Engineer: The site on this CheW-like domain-containing protein, from a Chloroflexaceae bacterium, mixes leucines, valines and aromatic rings with charged side chains. How can a small helical binder cover the greasy parts without burying its own polar groups?

Target: MNLSAHMLLSVEVAGAMYVVQREHIGAMRGIFRPADLEYPDEHGRPMLTRRLADLFALTDSAAPPPTRQHALIVPTRRRSVALLVDRVDELDLSGALINNIQPLPDVLARRLGRPWFSGVLVWEEWCQLVLDLRRIAQDVLKLPA

Starting minibinder, 76 residues: MKDEYLKIAKKLVKKEKLSGKMKESLARFLADLMEDYGFTEEEVKEAVKELAKKIKKIIAKEKDDNIIKSLIKKSS

Predicted starting complex, target first:
Amino acid sequence: MNLSAHMLLSVEVAGAMYVVQREHIGAMRGIFRPADLEYPDEHGRPMLTRRLADLFALTDSAAPPPTRQHALIVPTRRRSVALLVDRVDELDLSGALINNIQPLPDVLARRLGRPWFSGVLVWEEWCQLVLDLRRIAQDVLKLPA
Amino acid sequence: MKDEYLKIAKKLVKKEKLSGKMKESLARFLADLMEDYGFTEEEVKEAVKELAKKIKKIIAKEKDDNIIKSLIKKSS
Repeated sequence: MNLSAHMLLSVEVAGAMYVVQREHIGAMRGIFRPADLEYPDEHGRPMLTRRLADLFALTDSAAPPPTRQHALIVPTRRRSVALLVDRVDELDLSGALINNIQPLPDVLARRLGRPWFSGVLVWEEWCQLVLDLRRIAQDVLKLPA
Repeated sequence: MKDEYLKIAKKLVKKEKLSGKMKESLARFLADLMEDYGFTEEEVKEAVKELAKKIKKIIAKEKDDNIIKSLIKKSS
């Protein structure tokens, strides 16, 4: 049917690139200032927002974070969660590369330790961890807002 | 990213029979793993072997698909 349902995006988090499925994202917003995060959720509350860099406990780098961020609004059954990334690029508009996502090698799964990394996209020009945005959003909701 | 991690990753990837583009992407990926998630050189070495195998399998499948398409075209 519509191959855009399997469209892949590349996102930058703390200097590294990851793969996400466009299907997991309900909306995307540019964040230039704190007021841009005051968009209400489905229930009229301030949007629950988390930076992926913070969730991944990535080390401070010498480079300052970018002044612009992107909110990936991920719906769940209970409420939407905004996940912040540093950059978003199109990776595969056709969705054909979804079949090139391989299971996470055991050595990577053991060290990463979280069910947030669902695989590795393996394509001649790309080798990137694949994020499970739905699982990340669900886990974020386990902590009260 | 530390230049030292990239040097280690490039050395490990150089041993694999992969295209230059894939070697560069894999090396960058592995260096990021060491810097961001604390993977050791031995863990990265194991990851390289596993990922290179997967990449070679994908390339072989793509080559087989092209051969099949060519055979179908000639037979029609």

Analyst: We can compare each step's substitutions with the incumbent, the best design so far. Every structure and binding effect here, however plausible, is computed rather than measured.

Engineer: Take binder serine 25 to threonine, leucine 26 to glutamate and isoleucine 55 to leucine. Ser25 lies against target Glu125 and Trp126, Leu26 grazes Cys127, and Ile55 meets Val122. How would engagement change?

Analyst: It is predicted to weaken. Thr25 adds contact with Cys127 and a hydrogen bond to Glu125's backbone, while the other two keep their partners. The contacts don't explain the loss.

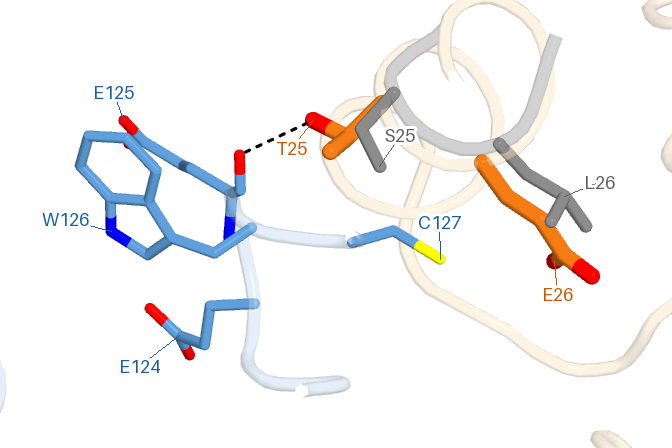
Serine 25 to threonine and leucine 26 to glutamate near target Glu125, Trp126 and Cys127, with old side chains gray, new ones orange and target residues blue. These views use one predicted model apiece and draw its polar contacts as dashes; a bond that most other predictions lack is treated as absent in the text.

Engineer: Which way does affinity move with lysine 21 to glutamine, leucine 26 to isoleucine and alanine 47 to asparagine? Lys21 brushes target Glu124 and Glu125, Leu26 brushes Cys127, and Ala47 rests on Leu108.

Analyst: Sharply downward in the prediction, with no reliable placement of the binder. A polar amide against Leu108 may be costly, but the substitutions aren't separated.

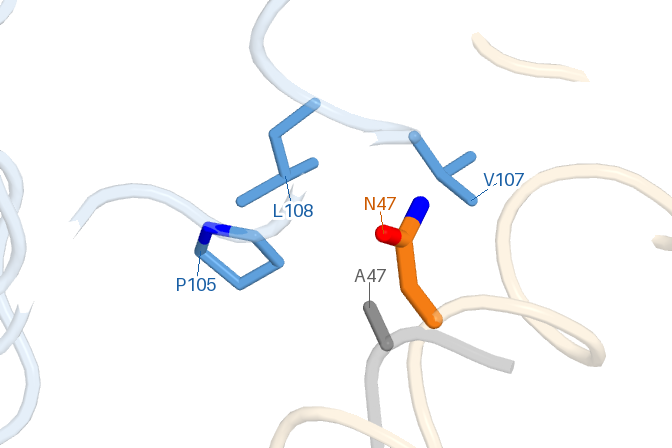
Alanine 47 to asparagine, with target Pro105, Val107 and Leu108.

Engineer: Now serine 25 to threonine alone, beside target Glu125 and Trp126. Up, down or flat?

Analyst: Flat, as modelled. Thr25 again bonds to Glu125's backbone and reaches Cys127, to no net benefit. That suggests the first step's loss involved Glu26 or Leu55.

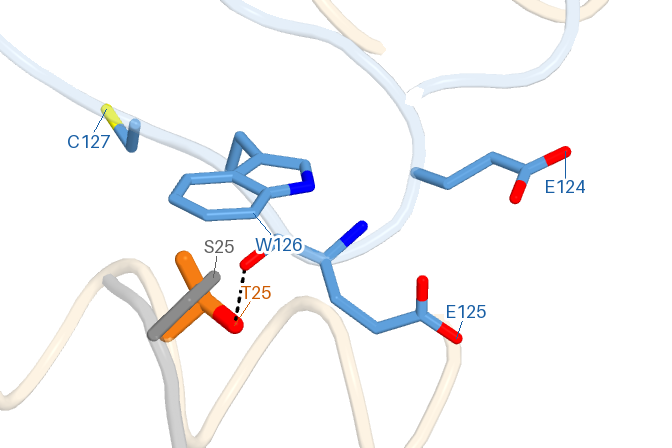
Serine 25 to threonine, with target Glu124 through Cys127.

Engineer: Consider aspartate 36 to asparagine, tyrosine 37 to phenylalanine and glutamate 50 to aspartate. Asp36 touches target Leu58, and Glu50 touches Pro105. Tyr37 hydrogen-bonds to Tyr18 amid Leu58, Leu112 and Phe117. Is this variant predicted to bind more strongly?

Analyst: Yes, and all three carry into the new incumbent. Asn36 and Asp50 keep the same partners, while Phe37 holds Leu112 and Phe117 without the hydrogen bond or Leu58. Removing a charge and a hydroxyl may suit this greasy patch, though no single substitution can take the credit.

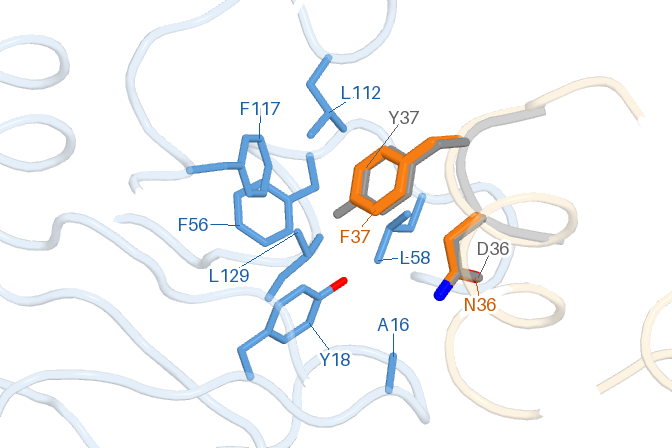
Tyrosine 37 to phenylalanine and aspartate 36 to asparagine, with target Tyr18, Leu58, Leu112 and Phe117.

Engineer: Lys54, on the binder's third helix, leans on target Gln102. What does lysine 54 to glutamine do to engagement?

Analyst: Predicted engagement is about unchanged, so Lys54 stays. Gln54 only skims Gln102, Pro103 and Pro105, and binder Phe37 picks up Tyr18. The charge seems dispensable.

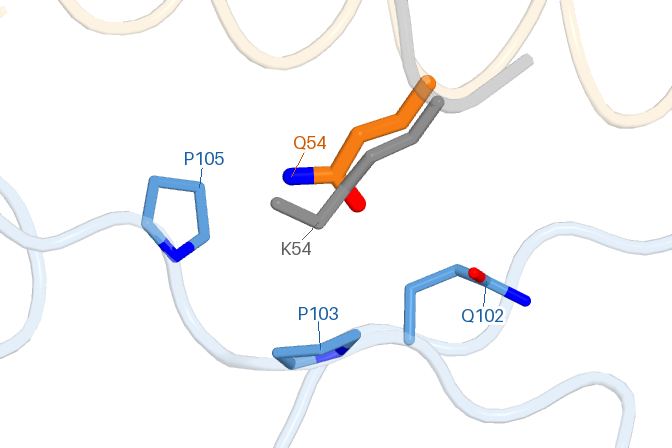
Lysine 54 to glutamine, with target Gln102, Pro103 and Pro105.

Engineer: Leu26, on the second helix, hardly reaches target Cys127. Where does affinity go with leucine 26 to alanine?

Analyst: Downward, by prediction. Ala26 has the same faint contact, so the interface offers no explanation. Leucine may support the binder's own fold.

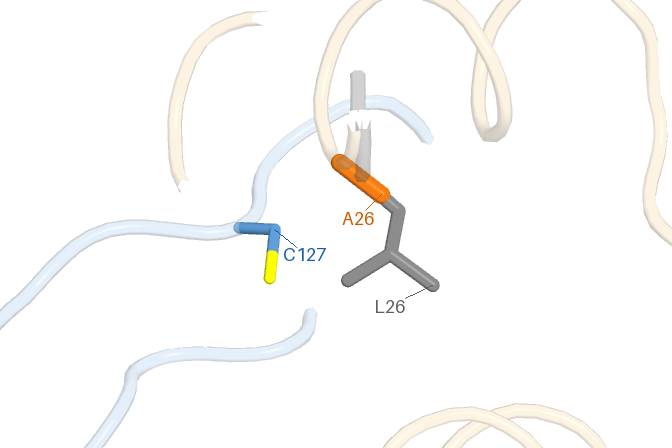
Leucine 26 to alanine, with target Cys127.

Engineer: Take leucine 33 to lysine, glutamate 35 to aspartate and alanine 47 to isoleucine. Leu33 spans target Leu108 and Leu129, Glu35 has no stable partner, and Ala47 meets Leu108. Up, down or flat?

Analyst: Computed binding goes down. Lys33 keeps only Leu129, Asp35 grazes Thr59, and Ile47 adds Val107. Binder Phe29 loses Leu108 and Val120, and Ser25 loses its bond to Glu125. A charge among leucines is a plausible cause, though crowding by Ile47 could contribute.

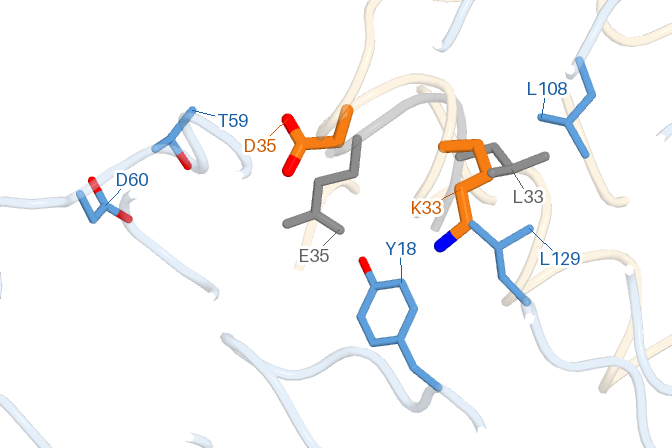
Leucine 33 to lysine and glutamate 35 to aspartate, with target Thr59, Leu108 and Leu129.

Engineer: Would leucine 33 to proline, glutamate 43 to glutamine and lysine 54 to histidine give stronger predicted binding? Leu33 contacts target Leu108 and Leu129, and Lys54 contacts Gln102. Glu43 lies on Val107 and forms a salt bridge with Arg111.

Analyst: No, it appears far weaker, and no dependable complex emerges. Proline could disrupt the second helix and glutamine cannot form a salt bridge, but their shares are unknown.

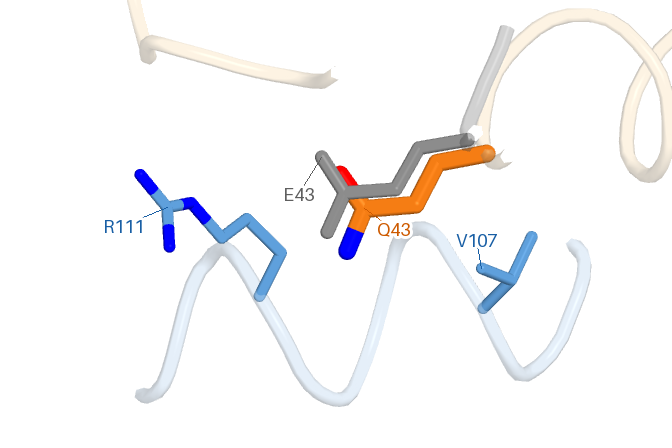
Glutamate 43 to glutamine, with target Val107 and Arg111.

Engineer: How would glutamate 43 to serine, aspartate 50 to glutamate and isoleucine 58 to lysine affect engagement? Glu43 meets target Val107 and Arg111, Asp50 meets Pro105, and Ile58 meets Gln102 and Val122.

Analyst: It weakens in the model. Ser43 keeps just a hydrogen bond to Arg111, Glu50 stays on Pro105, and Lys58 merely brushes Asn100, Gln102 and Val122. Binder Ser25 also loses its bond to Cys127's backbone. Lost charge pairing and looser packing could both matter.

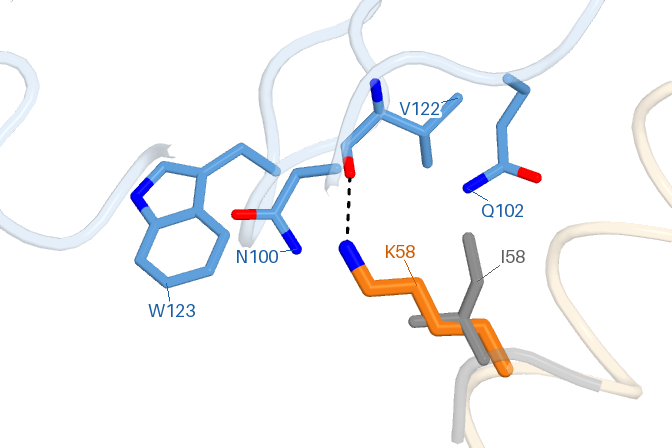
Isoleucine 58 to lysine, with target Asn100, Gln102, Val122 and Trp123.

Engineer: Phe37 sits against target Leu112 and Phe117. Which way does phenylalanine 37 to tryptophan move affinity?

Analyst: Predicted affinity stays about level, and Phe37 remains. Trp37 adds Phe56 and a hydrogen bond to Tyr18. Elsewhere, binder Glu43 presses closer to Arg111 while Ala47 leaves Leu108. The larger ring seems to fit, with gains and losses cancelling.

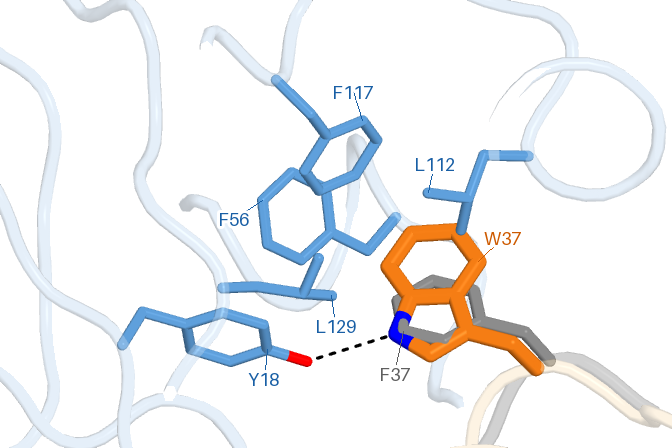
Phenylalanine 37 to tryptophan, with target Tyr18, Phe56, Leu112 and Phe117.

Engineer: Glu46 touches target Val107 and makes a salt bridge with Arg110. After glutamate 46 to asparagine, is binding up, down or flat?

Analyst: Down, as computed. Asn46 holds no lasting contact, probably being too short and lacking the charge. Binder Phe37 gains Tyr18, but Ser25 loses its bond to Glu125, Leu51 leaves Val120, and Lys54 leaves Gln102.

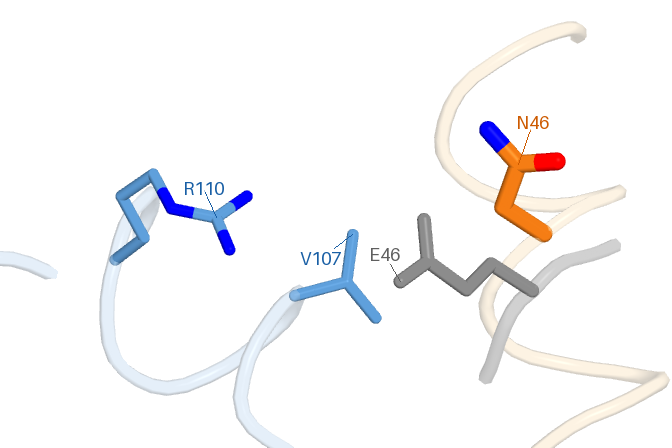
Glutamate 46 to asparagine, with target Val107 and Arg110.

Engineer: Is phenylalanine 37 to histidine, against target Leu112 and Phe117, predicted to bind more strongly?

Analyst: No, it appears weaker, although His37 keeps both partners and hydrogen-bonds to Tyr18. Tyrosine and tryptophan offer that bond too without surpassing the phenylalanine design, so nonpolar ring surface probably matters more.

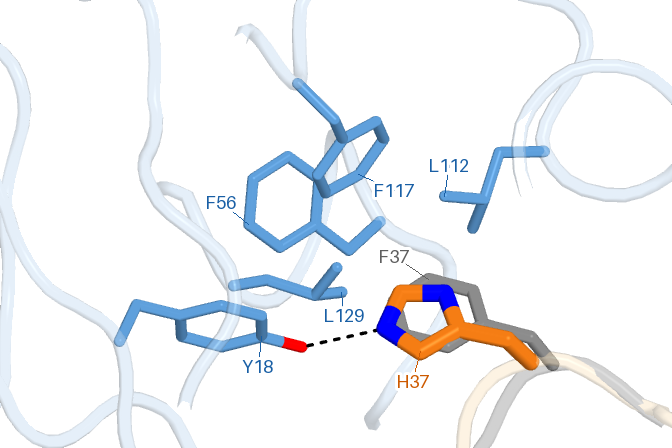
Phenylalanine 37 to histidine, with target Tyr18, Leu112 and Phe117.

Engineer: Consider lysine 21 to arginine, aspartate 32 to phenylalanine and glutamate 43 to tyrosine. Lys21 lies on target Glu125, Asp32 grazes Ala16, and Glu43 meets Val107 and Arg111. What happens to engagement?

Analyst: It is predicted to weaken greatly. Arg21 forms a salt bridge with Glu125, and Phe32 covers Ala16, Tyr18 and Leu129. Tyr43 keeps its neighbours but not the salt bridge. Binder Glu46 also loses its bridge to Arg110, Asn36 leaves Leu58, and Leu51 leaves Val120. The added bulk may unseat the helices.

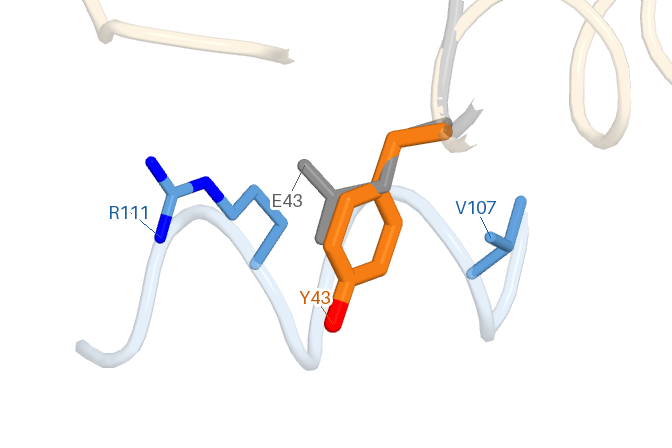
Glutamate 43 to tyrosine, with target Val107 and Arg111.

Engineer: Where does affinity go with serine 25 to aspartate, glutamate 35 to lysine and phenylalanine 37 to lysine? Ser25 hydrogen-bonds to the target backbone at Glu125 and Cys127, Glu35 has no regular partner, and Phe37 meets Leu112 and Phe117.

Analyst: Steeply downward in the prediction, without a trustworthy binding arrangement. Lys37 would put charge in a nonpolar patch and Asp25 would approach another acid, so either could be responsible.

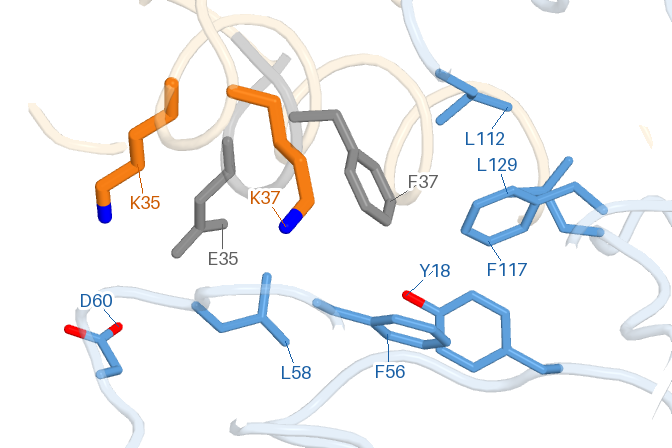
Phenylalanine 37 to lysine and glutamate 35 to lysine, overlaid on the incumbent's pose, with target Asp60, Leu112 and Phe117.

Engineer: And serine 25 to alanine, where the hydroxyl bonds to target Glu125 and Cys127? Up, down or flat?

Analyst: Up, as modelled, making this the incumbent. Ala25 nestles against Glu125 and Trp126. Binder Met22 gains Glu124 and Glu62 gains Leu97, while Ile58 loses Val122. Alanine favors helices, and the bonds made by serine or threonine may only repay the cost of shedding water.

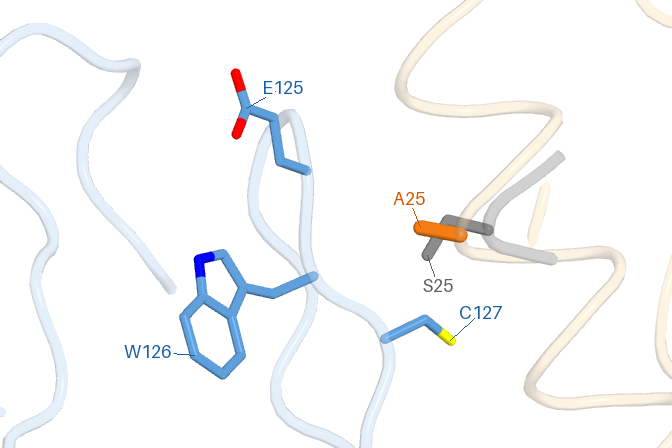
Serine 25 to alanine, with target Glu125, Trp126 and Cys127.

Engineer: Phe39, in the loop between the binder's contacting helices, touches target Leu108, Arg111 and Leu112. Is phenylalanine 39 to valine predicted to bind more strongly?

Analyst: Yes, and it becomes the incumbent. Val39 keeps Leu108 and Arg111 but not Leu112. Binder Leu33 gains Leu129 and Glu43 packs closer to Arg111, while Phe29 loses Leu108 and Gly38 loses its backbone bond to Arg111. A smaller side chain may let the helices settle better, though the contacts are mixed.

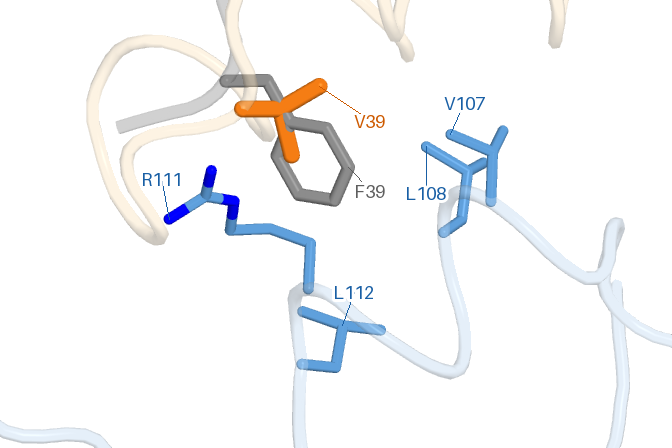
Phenylalanine 39 to valine, with target Val107, Leu108, Arg111 and Leu112.

Engineer: Ser70, on the third helix, has no persistent target contact. How would serine 70 to lysine change engagement?

Analyst: Predicted engagement is essentially unchanged, so Ser70 stays. Lys70 also finds no partner, presumably lying too far away.

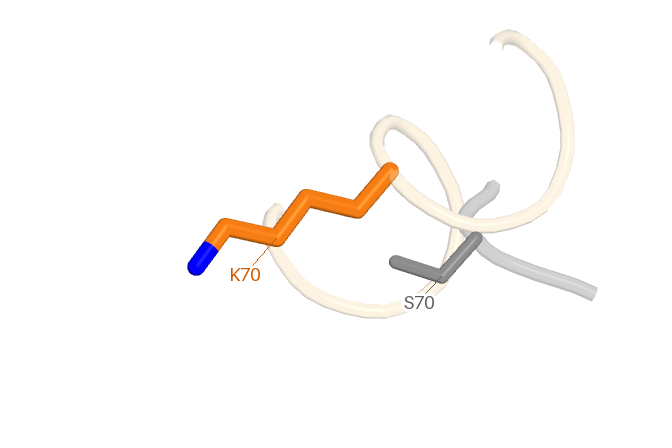
Serine 70 to lysine, with no target residue near enough to draw.

Engineer: Which design comes out best?

Analyst: The one carrying Ala25, Asn36, Phe37, Val39 and Asp50. It is predicted to bind far better than the start, with a confidently modelled interface.

Final sequence: MKDEYLKIAKKLVKKEKLSGKMKEALARFLADLMENFGVTEEEVKEAVKDLAKKIKKIIAKEKDDNIIKSLIKKSS

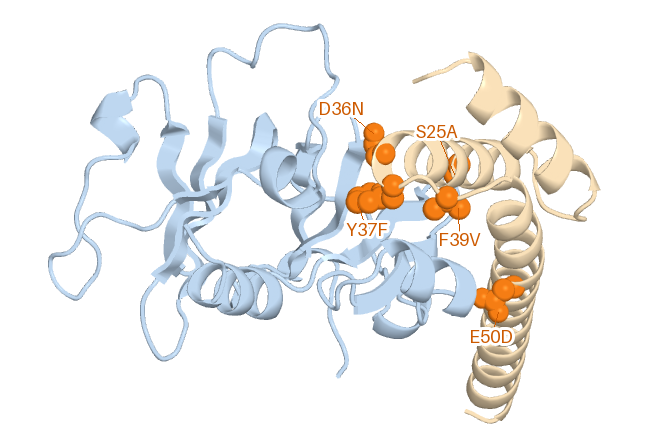
The final complex, with the target pale blue, the binder pale orange and side chains that differ from the start as orange spheres.

Engineer: So what does this target want from a binder?

Analyst: The predictions favor a nonpolar centre: binder Phe29 across target Val120 and Cys127 through Leu129, Leu33 on Leu108 and Leu129, and Ala47 on Leu108. Position 37 suits a large hydrophobic ring against Phe56, Leu112 and Phe117. Compact side chains do well at the edges, with alanine at 25 and valine at 39.

They also favor glutamates at 43 and 46 beside the target's arginine-bearing helix, although only Glu43's salt bridge appears in the final model. Keep Leu26 despite its slight contact. Avoid histidine at 37 and, on the less certain evidence of grouped substitutions, charge in the nonpolar centre or proline within a helix. An extra hydrogen bond does not by itself promise stronger predicted binding.